Designing a minibinder against a putative quinol monooxygenase

A phenylalanine on one of the target's helices marks this site, with glycines and aliphatic side chains nearby and charged residues around them. The target is a putative quinol monooxygenase from Actinomycetes, possibly one domain of it, and the binder is a helical protein of 76 residues. All structures and effects on binding are computational calls, based on how a structure prediction model judged the interface, and none is measured.

Target sequence: MDLKLGVLALLEAKPEKAAEVKEFLIGGKEVVDREPGTRTWYAFQIDDTHFGIFDSFADGDARRAHLGGEIPKALGEVGPGLLAKEPELHTVDLLAVKREKGDVPS

Starting binder: LSERIEEILRRLREIGDPRAVWYARALLGVFEGVSEEEIRRKLRRVLERFVRDEENRRRAREIAEELIEEARRLRQ

A model of the two together, with the target as the first chain:
Amino acid sequence: MDLKLGVLALLEAKPEKAAEVKEFLIGGKEVVDREPGTRTWYAFQIDDTHFGIFDSFADGDARRAHLGGEIPKALGEVGPGLLAKEPELHTVDLLAVKREKGDVPS
Amino acid sequence: LSERIEEILRRLREIGDPRAVWYARALLGVFEGVSEEEIRRKLRRVLERFVRDEENRRRAREIAEELIEEARRLRQ
């Protein structure tokens, strides 16, 4: 199944809350693992206070399900207390994808 | 987080869904910036969503109060 869509979220933590943002993102993996339509999910740190998430989906239904999921809900609730500003959110069309071959086809 | 908070969260993990623990940790991160009653309300809603067994819901509510009490203590 081809990955066609993504979401890029850029997050700037309040300096005194950077550790909390990092923990939030690390813990988010266990949350997203329960989302079958979220095919890839990368949480990353750029510097001490700048973080992000990039994820990908096969179609719009899968992306809509993620955007209505638990990670965006939690971020909406705790973001004002953790982040210096609102998240910068981009819904994207994936123009090219390189994927590792080697997962066994059935 | 303090060792006491981590112990309380570990007990929550034993009776619920890992997502409940993750959400609880996130709410604790904003504890000092929001009223205690608002934190309690949000935490209880999260626990009811991720802890479906009635007996475990009662235990989860007790754990939520322990979290709030410990967070209050640490803020002092």

Mutations are always in the binder. Each mutant is compared with the baseline, the best design up to that point.

1. What does R13K/W22A do to the starting design? It is predicted to be very damaging. Binder R13, on helix 1, forms a salt bridge with target E30. W22, on helix 2, lies against target F24, G27, G28, V31, E70, I71 and A74 and hydrogen-bonds to the F24 backbone. The mutant has no reliable pose. Losing the large ring is a likely cause, though the two mutations are not separated.

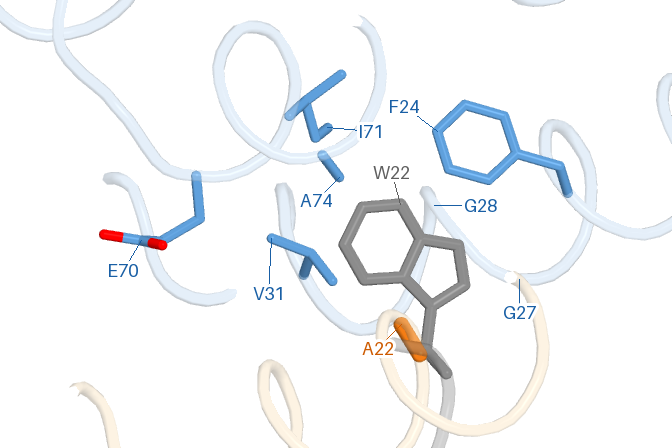
W22A beside target F24, G27, G28, V31, I71 and A74, with the old side chain gray, the new one orange and target residues blue. Each close-up shows one of several predicted models, with close polar atoms joined by dashes; only those that persist from model to model count as bonds in the text.

2. How does V30D/R49N fare? Predicted affinity is much lower. Binder V30 rests on target V78, G81 and L82, while R49, on helix 3, pairs with target E70. The model cannot place the mutant with confidence. A carboxylate should suit that nonpolar patch poorly, but removing the salt bridge may matter too.

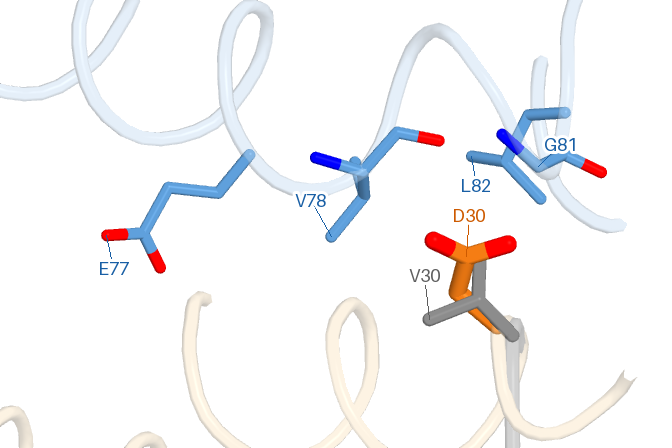
V30D, laid onto the earlier design's pose, with target E77, V78, G81 and L82.

3. What comes of R13V/K42A? The mutant is predicted to bind more weakly. Valine gives up the salt bridge to target E30, and alanine only grazes target E77, where K42 packed. Binder Y23 gains a hydrogen bond to target E77 and binder L27 meets target V78, but W22 slips off target E70. Either mutation could be responsible.

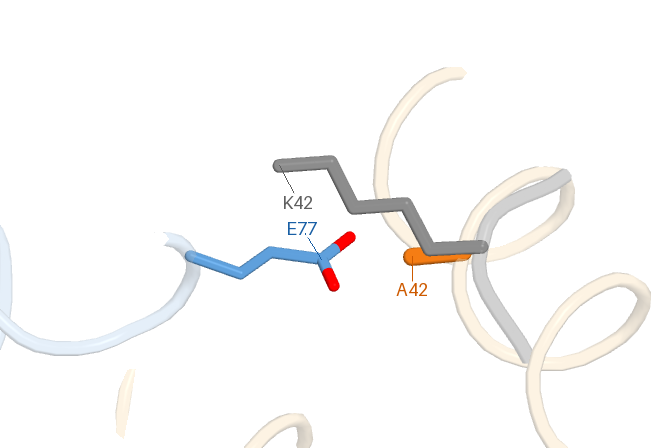
K42A with target E77.

4. What about A26G, on helix 2? It is predicted to be highly damaging. The alanine methyl group fits against target F24 and V78, whereas glycine scarcely reaches V78. The mutation probably leaves a gap in the nonpolar contact, and glycine may also loosen the helix.

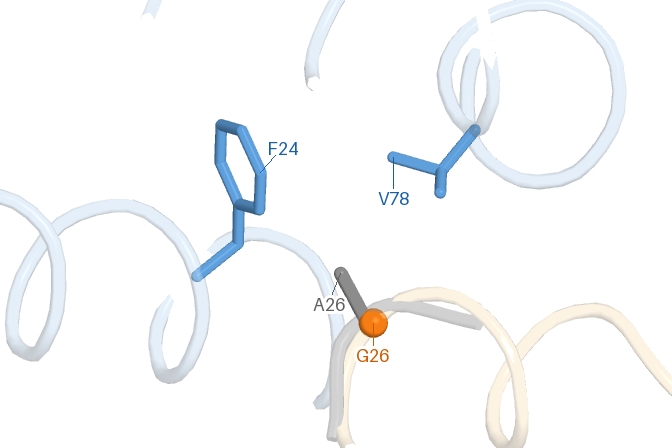
A26G with target F24 and V78.

5. What happens with R19Q/R49E? Predicted affinity is far lower. In the baseline, binder R19 lies against target V31 and R34, and R49 bridges to target E70. Both arginines sit near a like charge, target R34 and K73 respectively. The mutant has no dependable pose to inspect, but repulsion between the new glutamate and target E70 is one possible cause.

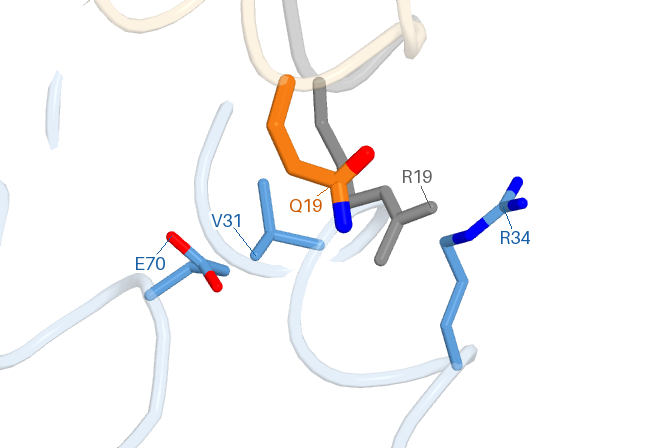
R19Q with target V31, R34 and E70.

6. How does W22F compare? It is predicted to bind more weakly. Phenylalanine covers most of the same surface but loses contact with target E70 and cannot hydrogen-bond to the target F24 backbone. Binder Y23 picks up hydrogen bonds to target E70, while K42 leaves target E77. The size of tryptophan and its ring NH may both count.

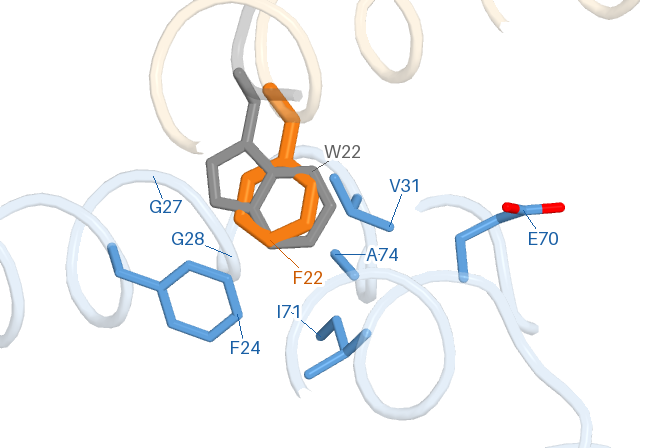
W22F with target F24, G27, G28, V31, E70, I71 and A74.

7. What is the effect of G29N, on helix 2? It is predicted to be advantageous. Glycine offers only a backbone hydrogen bond to target K17. Asparagine keeps that bond, packs against target E20 and hydrogen-bonds to target E23, so a side chain here seems to reach otherwise unused surface. G29N joins the baseline.

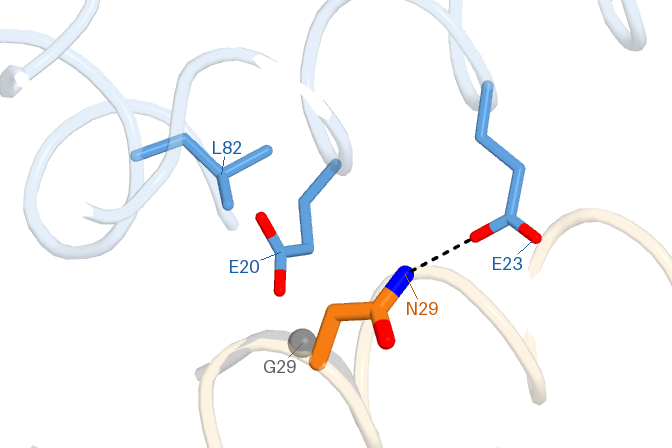
G29N with target E20, E23 and L82.

8. What does W22F do with N29 in place? Predicted affinity is again lower. The hydrogen bond to the target F24 backbone goes, this time along with the contact to target I71. Binder Y23 shifts from target E77 to E70. The same result in both backgrounds suggests a real preference for tryptophan in the model.

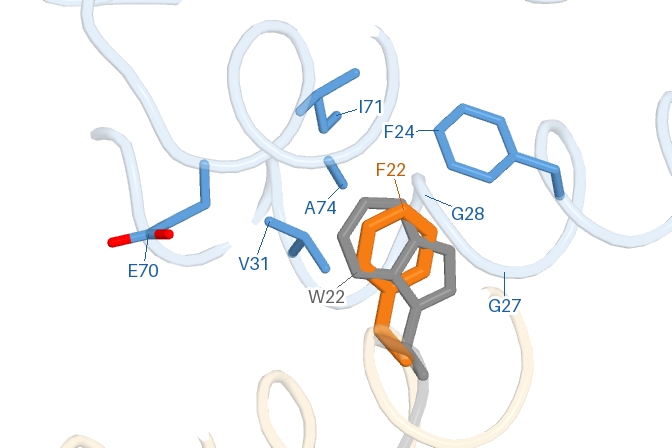
W22F with target F24, G27, G28, V31, I71 and A74.

9. How does L27K, on helix 2, turn out? The mutant is predicted to bind much more weakly. Leucine leans on target V78, and lysine trades that for a salt bridge with target E77. Binder Y23 moves from target E77 to E70, and binder E6 comes near the like-charged target E23. An exposed ion pair may be a poor substitute for nonpolar cover over V78.

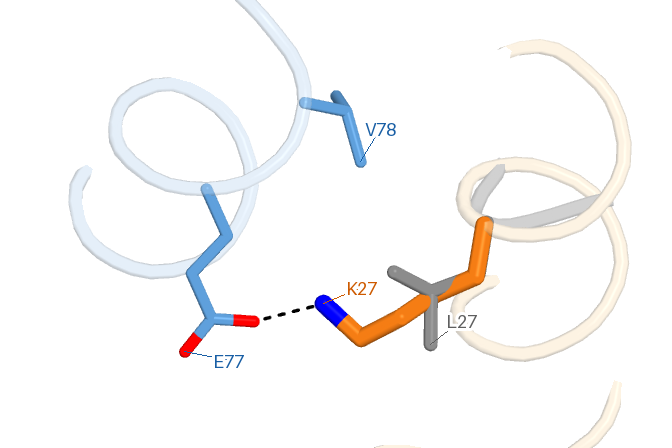
L27K with target E77 and V78.

10. What follows from R13K/F50K? The pair is predicted to be strongly damaging. K13 makes no lasting contact, where arginine reached target E30. Binder F50, on helix 3, packed against target E70, and K50 forms a salt bridge with it instead, as does binder R19. These new charge pairs apparently do not repay the lost bridge and aromatic contact, whose separate costs are unknown.

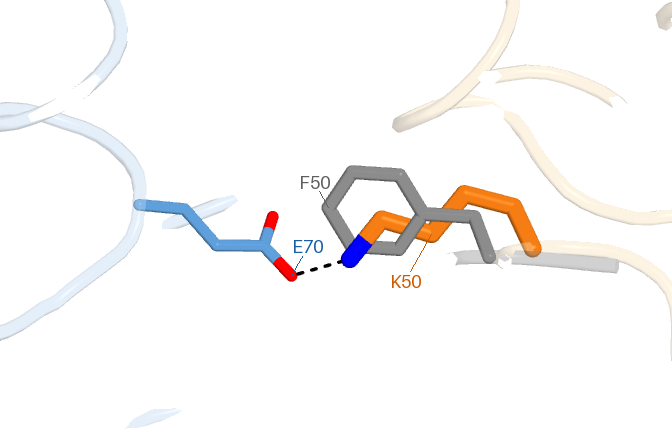
F50K with target E70.

11. What about L27Y/N29M? Predicted affinity is much higher. Y27 keeps the contact with target V78 and adds packing and a hydrogen bond to target E77. M29 gives up the hydrogen bond to target E23, keeps the backbone bond to target K17, and spreads over target E20, E23, F24 and L82. Binder Y23 turns from target E77 to hydrogen-bond with E70. Broader coverage plausibly explains the gain, though neither mutation can claim it alone. Both enter the baseline.

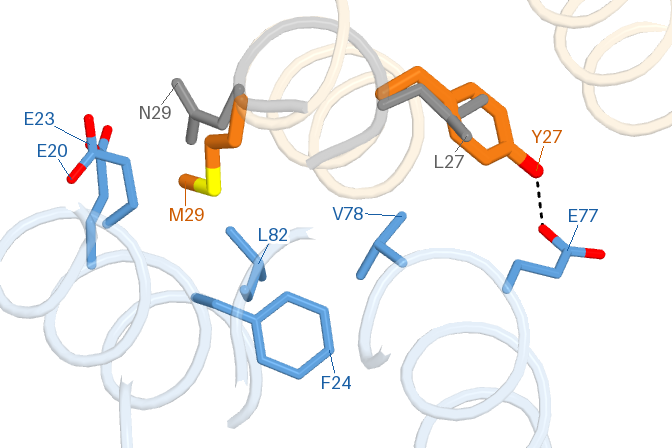
L27Y/N29M with target E20, E23, F24, E77, V78 and L82.

12. How does R19Q/R25E fare? It is predicted to bind far more weakly. Q19 still touches target V31 but no longer R34. Binder R25 formed a salt bridge with target E23, whereas E25 finds no stable partner. Binder W22, A26 and M29 also lose contact with target E70, V78 and L82 respectively. Reversing the charge opposite E23 is a plausible cause, but it is not tested alone.

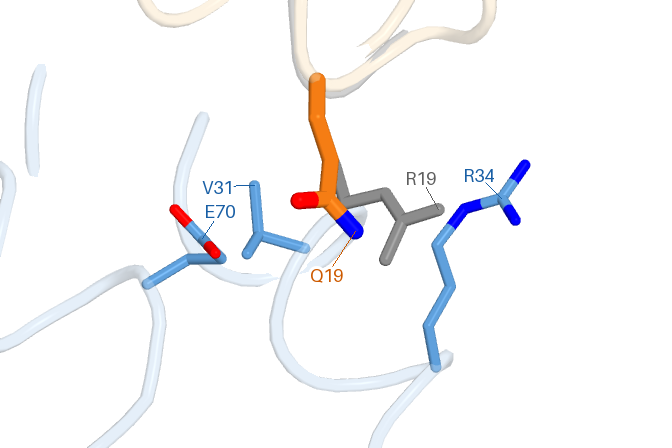
R19Q with target V31, R34 and E70.

13. What does P18S do, early in helix 2? It is predicted to be tolerated. Proline packs against target E30 and R34, and serine hydrogen-bonds to both. This charged edge seems to accept either kind of contact. The baseline keeps proline.

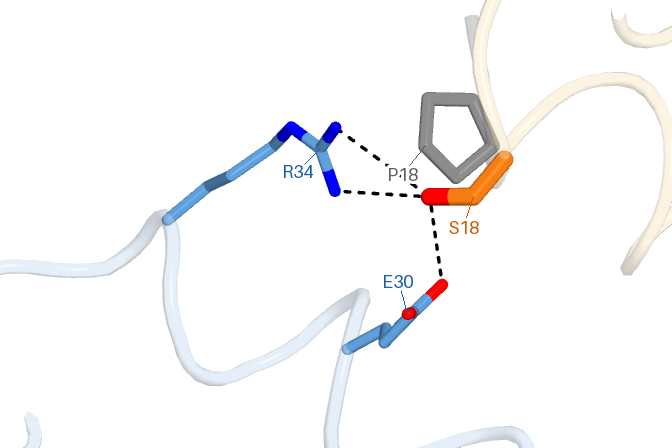
P18S with target E30 and R34.

14. And R25K? Predicted affinity is about the same. Lysine preserves the salt bridge with target E23, suggesting that either positive side chain can serve. Arginine stays in the baseline.

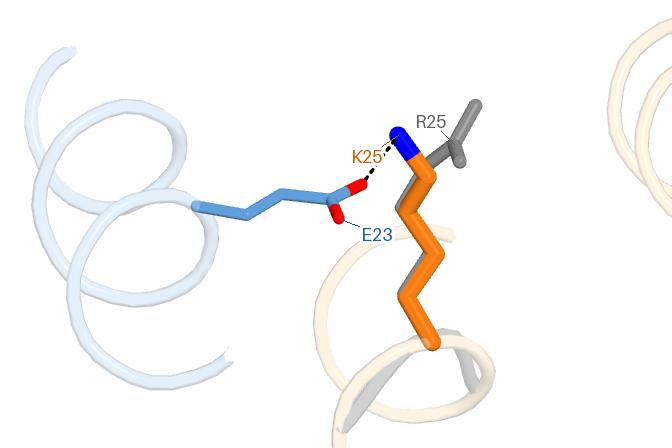
R25K with target E23.

15. What comes of M29Y? The mutant is predicted to bind about as tightly as the baseline, which keeps methionine. Tyrosine retains the backbone bond to target K17 and the packing on E20, but loses target E23, F24 and L82. Binder R45 gains a salt bridge with target E77. That may compensate, or the wider reach of methionine may matter less than it appears to.

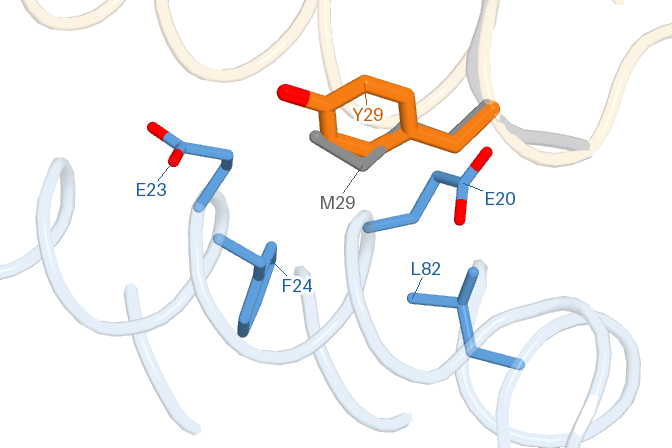
M29Y with target E20, E23, F24 and L82.

16. How does R19E compare? It is predicted to be tolerated, with no clear gain, and is not carried forward. Glutamate still packs against target V31 and R34, and replaces the like-charge pairing with a salt bridge to R34. Binder D17 also settles against target R34, while M29 loses target L82. Charge at this binder position appears to matter little.

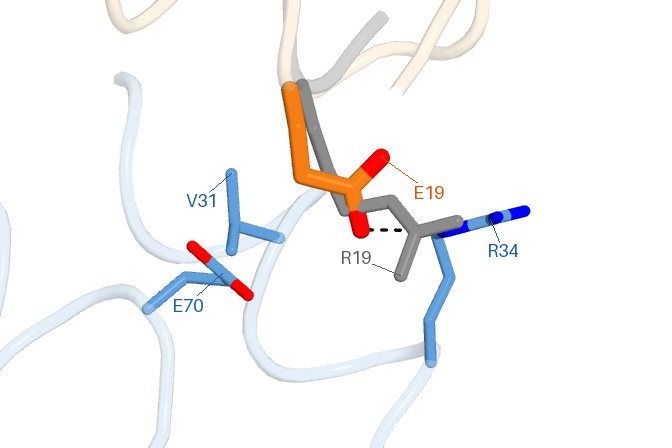
R19E with target V31, R34 and E70.

17. What happens with D17H, in the loop before helix 2? Predicted affinity is much lower. Aspartate only brushes target R34, whereas histidine packs against it and forms a hydrogen bond. Binder M29 loses target L82, and binder E6 approaches target E23. These contacts do not readily explain so large a drop. Aspartate may help cap the helix or complement the charge of R34.

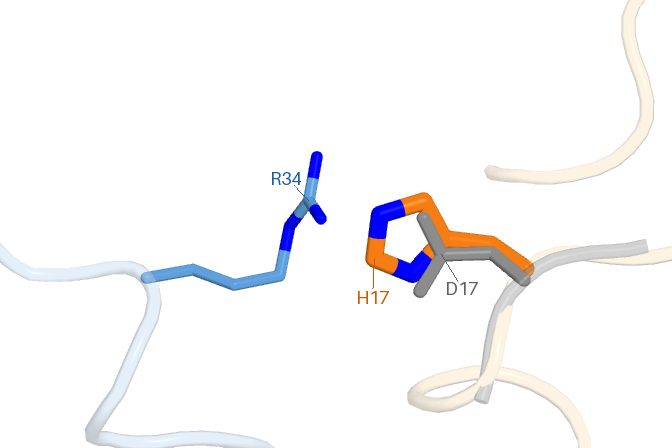
D17H with target R34.

18. What is the effect of R19A/M29R? It is predicted to be severely damaging. A19 touches target V31 but falls short of R34. R29 keeps its contacts with target K17 and E20 and forms a salt bridge with target E23, but leaves target F24 and L82. Since M29Y leaves those too without a predicted cost, the added charge at 29 or the shortened side chain at 19 is a likelier cause.

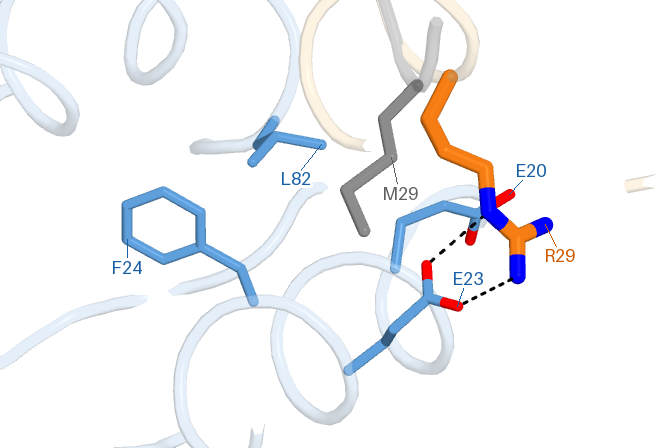
M29R with target E20, E23, F24 and L82.

19. How does Y23I, on helix 2, turn out? The mutant is predicted to bind much more weakly. Tyrosine packs against target E70 and A74 and hydrogen-bonds to both the side chain and backbone of E70. Isoleucine hardly reaches E70, and binder W22 and M29 lose target E70 and L82 respectively. The long ring and its hydroxyl probably help seat the helix.

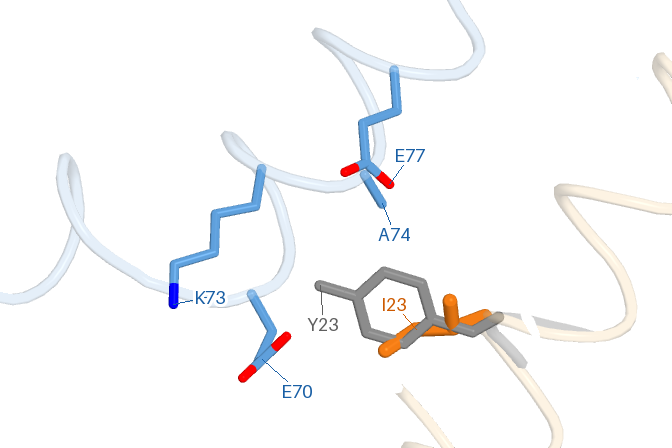
Y23I with target E70, K73, A74 and E77.

The best design overall is mutant 11, which differs from the start by L27Y/G29M. It is predicted to bind much more tightly than the starting design, with a confidently modelled interface.

Final binder: LSERIEEILRRLREIGDPRAVWYARAYLMVFEGVSEEEIRRKLRRVLERFVRDEENRRRAREIAEELIEEARRLRQ

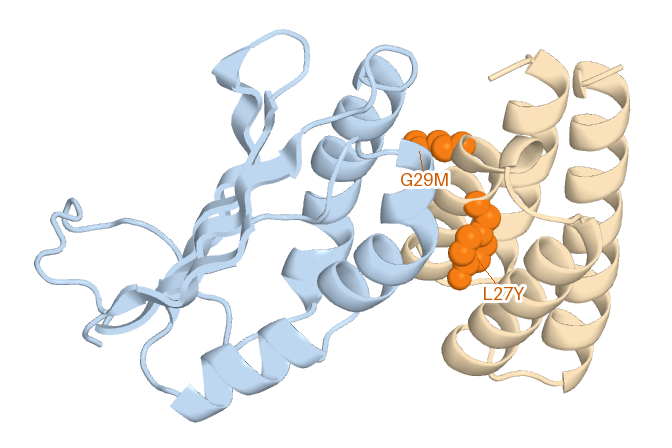
The final complex, with the target pale blue, the binder pale orange and the side chains that differ from the start as orange spheres.

What does this target want from a binder? The predictions favor a helix that covers the nonpolar surface around target F24 and V78. Binder position 22 prefers tryptophan, lying over target G27 and G28 and bonding to the F24 backbone. Position 26 suits alanine, and position 23 a tyrosine that reaches target E70. Tyrosine at 27, spanning target E77 and V78, does well together with an uncharged methionine or tyrosine at 29.

Around this core, the predictions support keeping binder D17 and either arginine or lysine at 25, opposite target E23. Binder R13, V30, K42, R49 and F50 also look worth keeping, though they are changed only in double mutants. There is some freedom at the edge, with proline or serine at 18 and arginine or glutamate at 19.

The predictions argue against shrinking binder residues 22, 23 or 26, and against giving up nonpolar packing for charge, as in L27K. None of the mutants whose new side chain adds a salt bridge is predicted to improve on its baseline.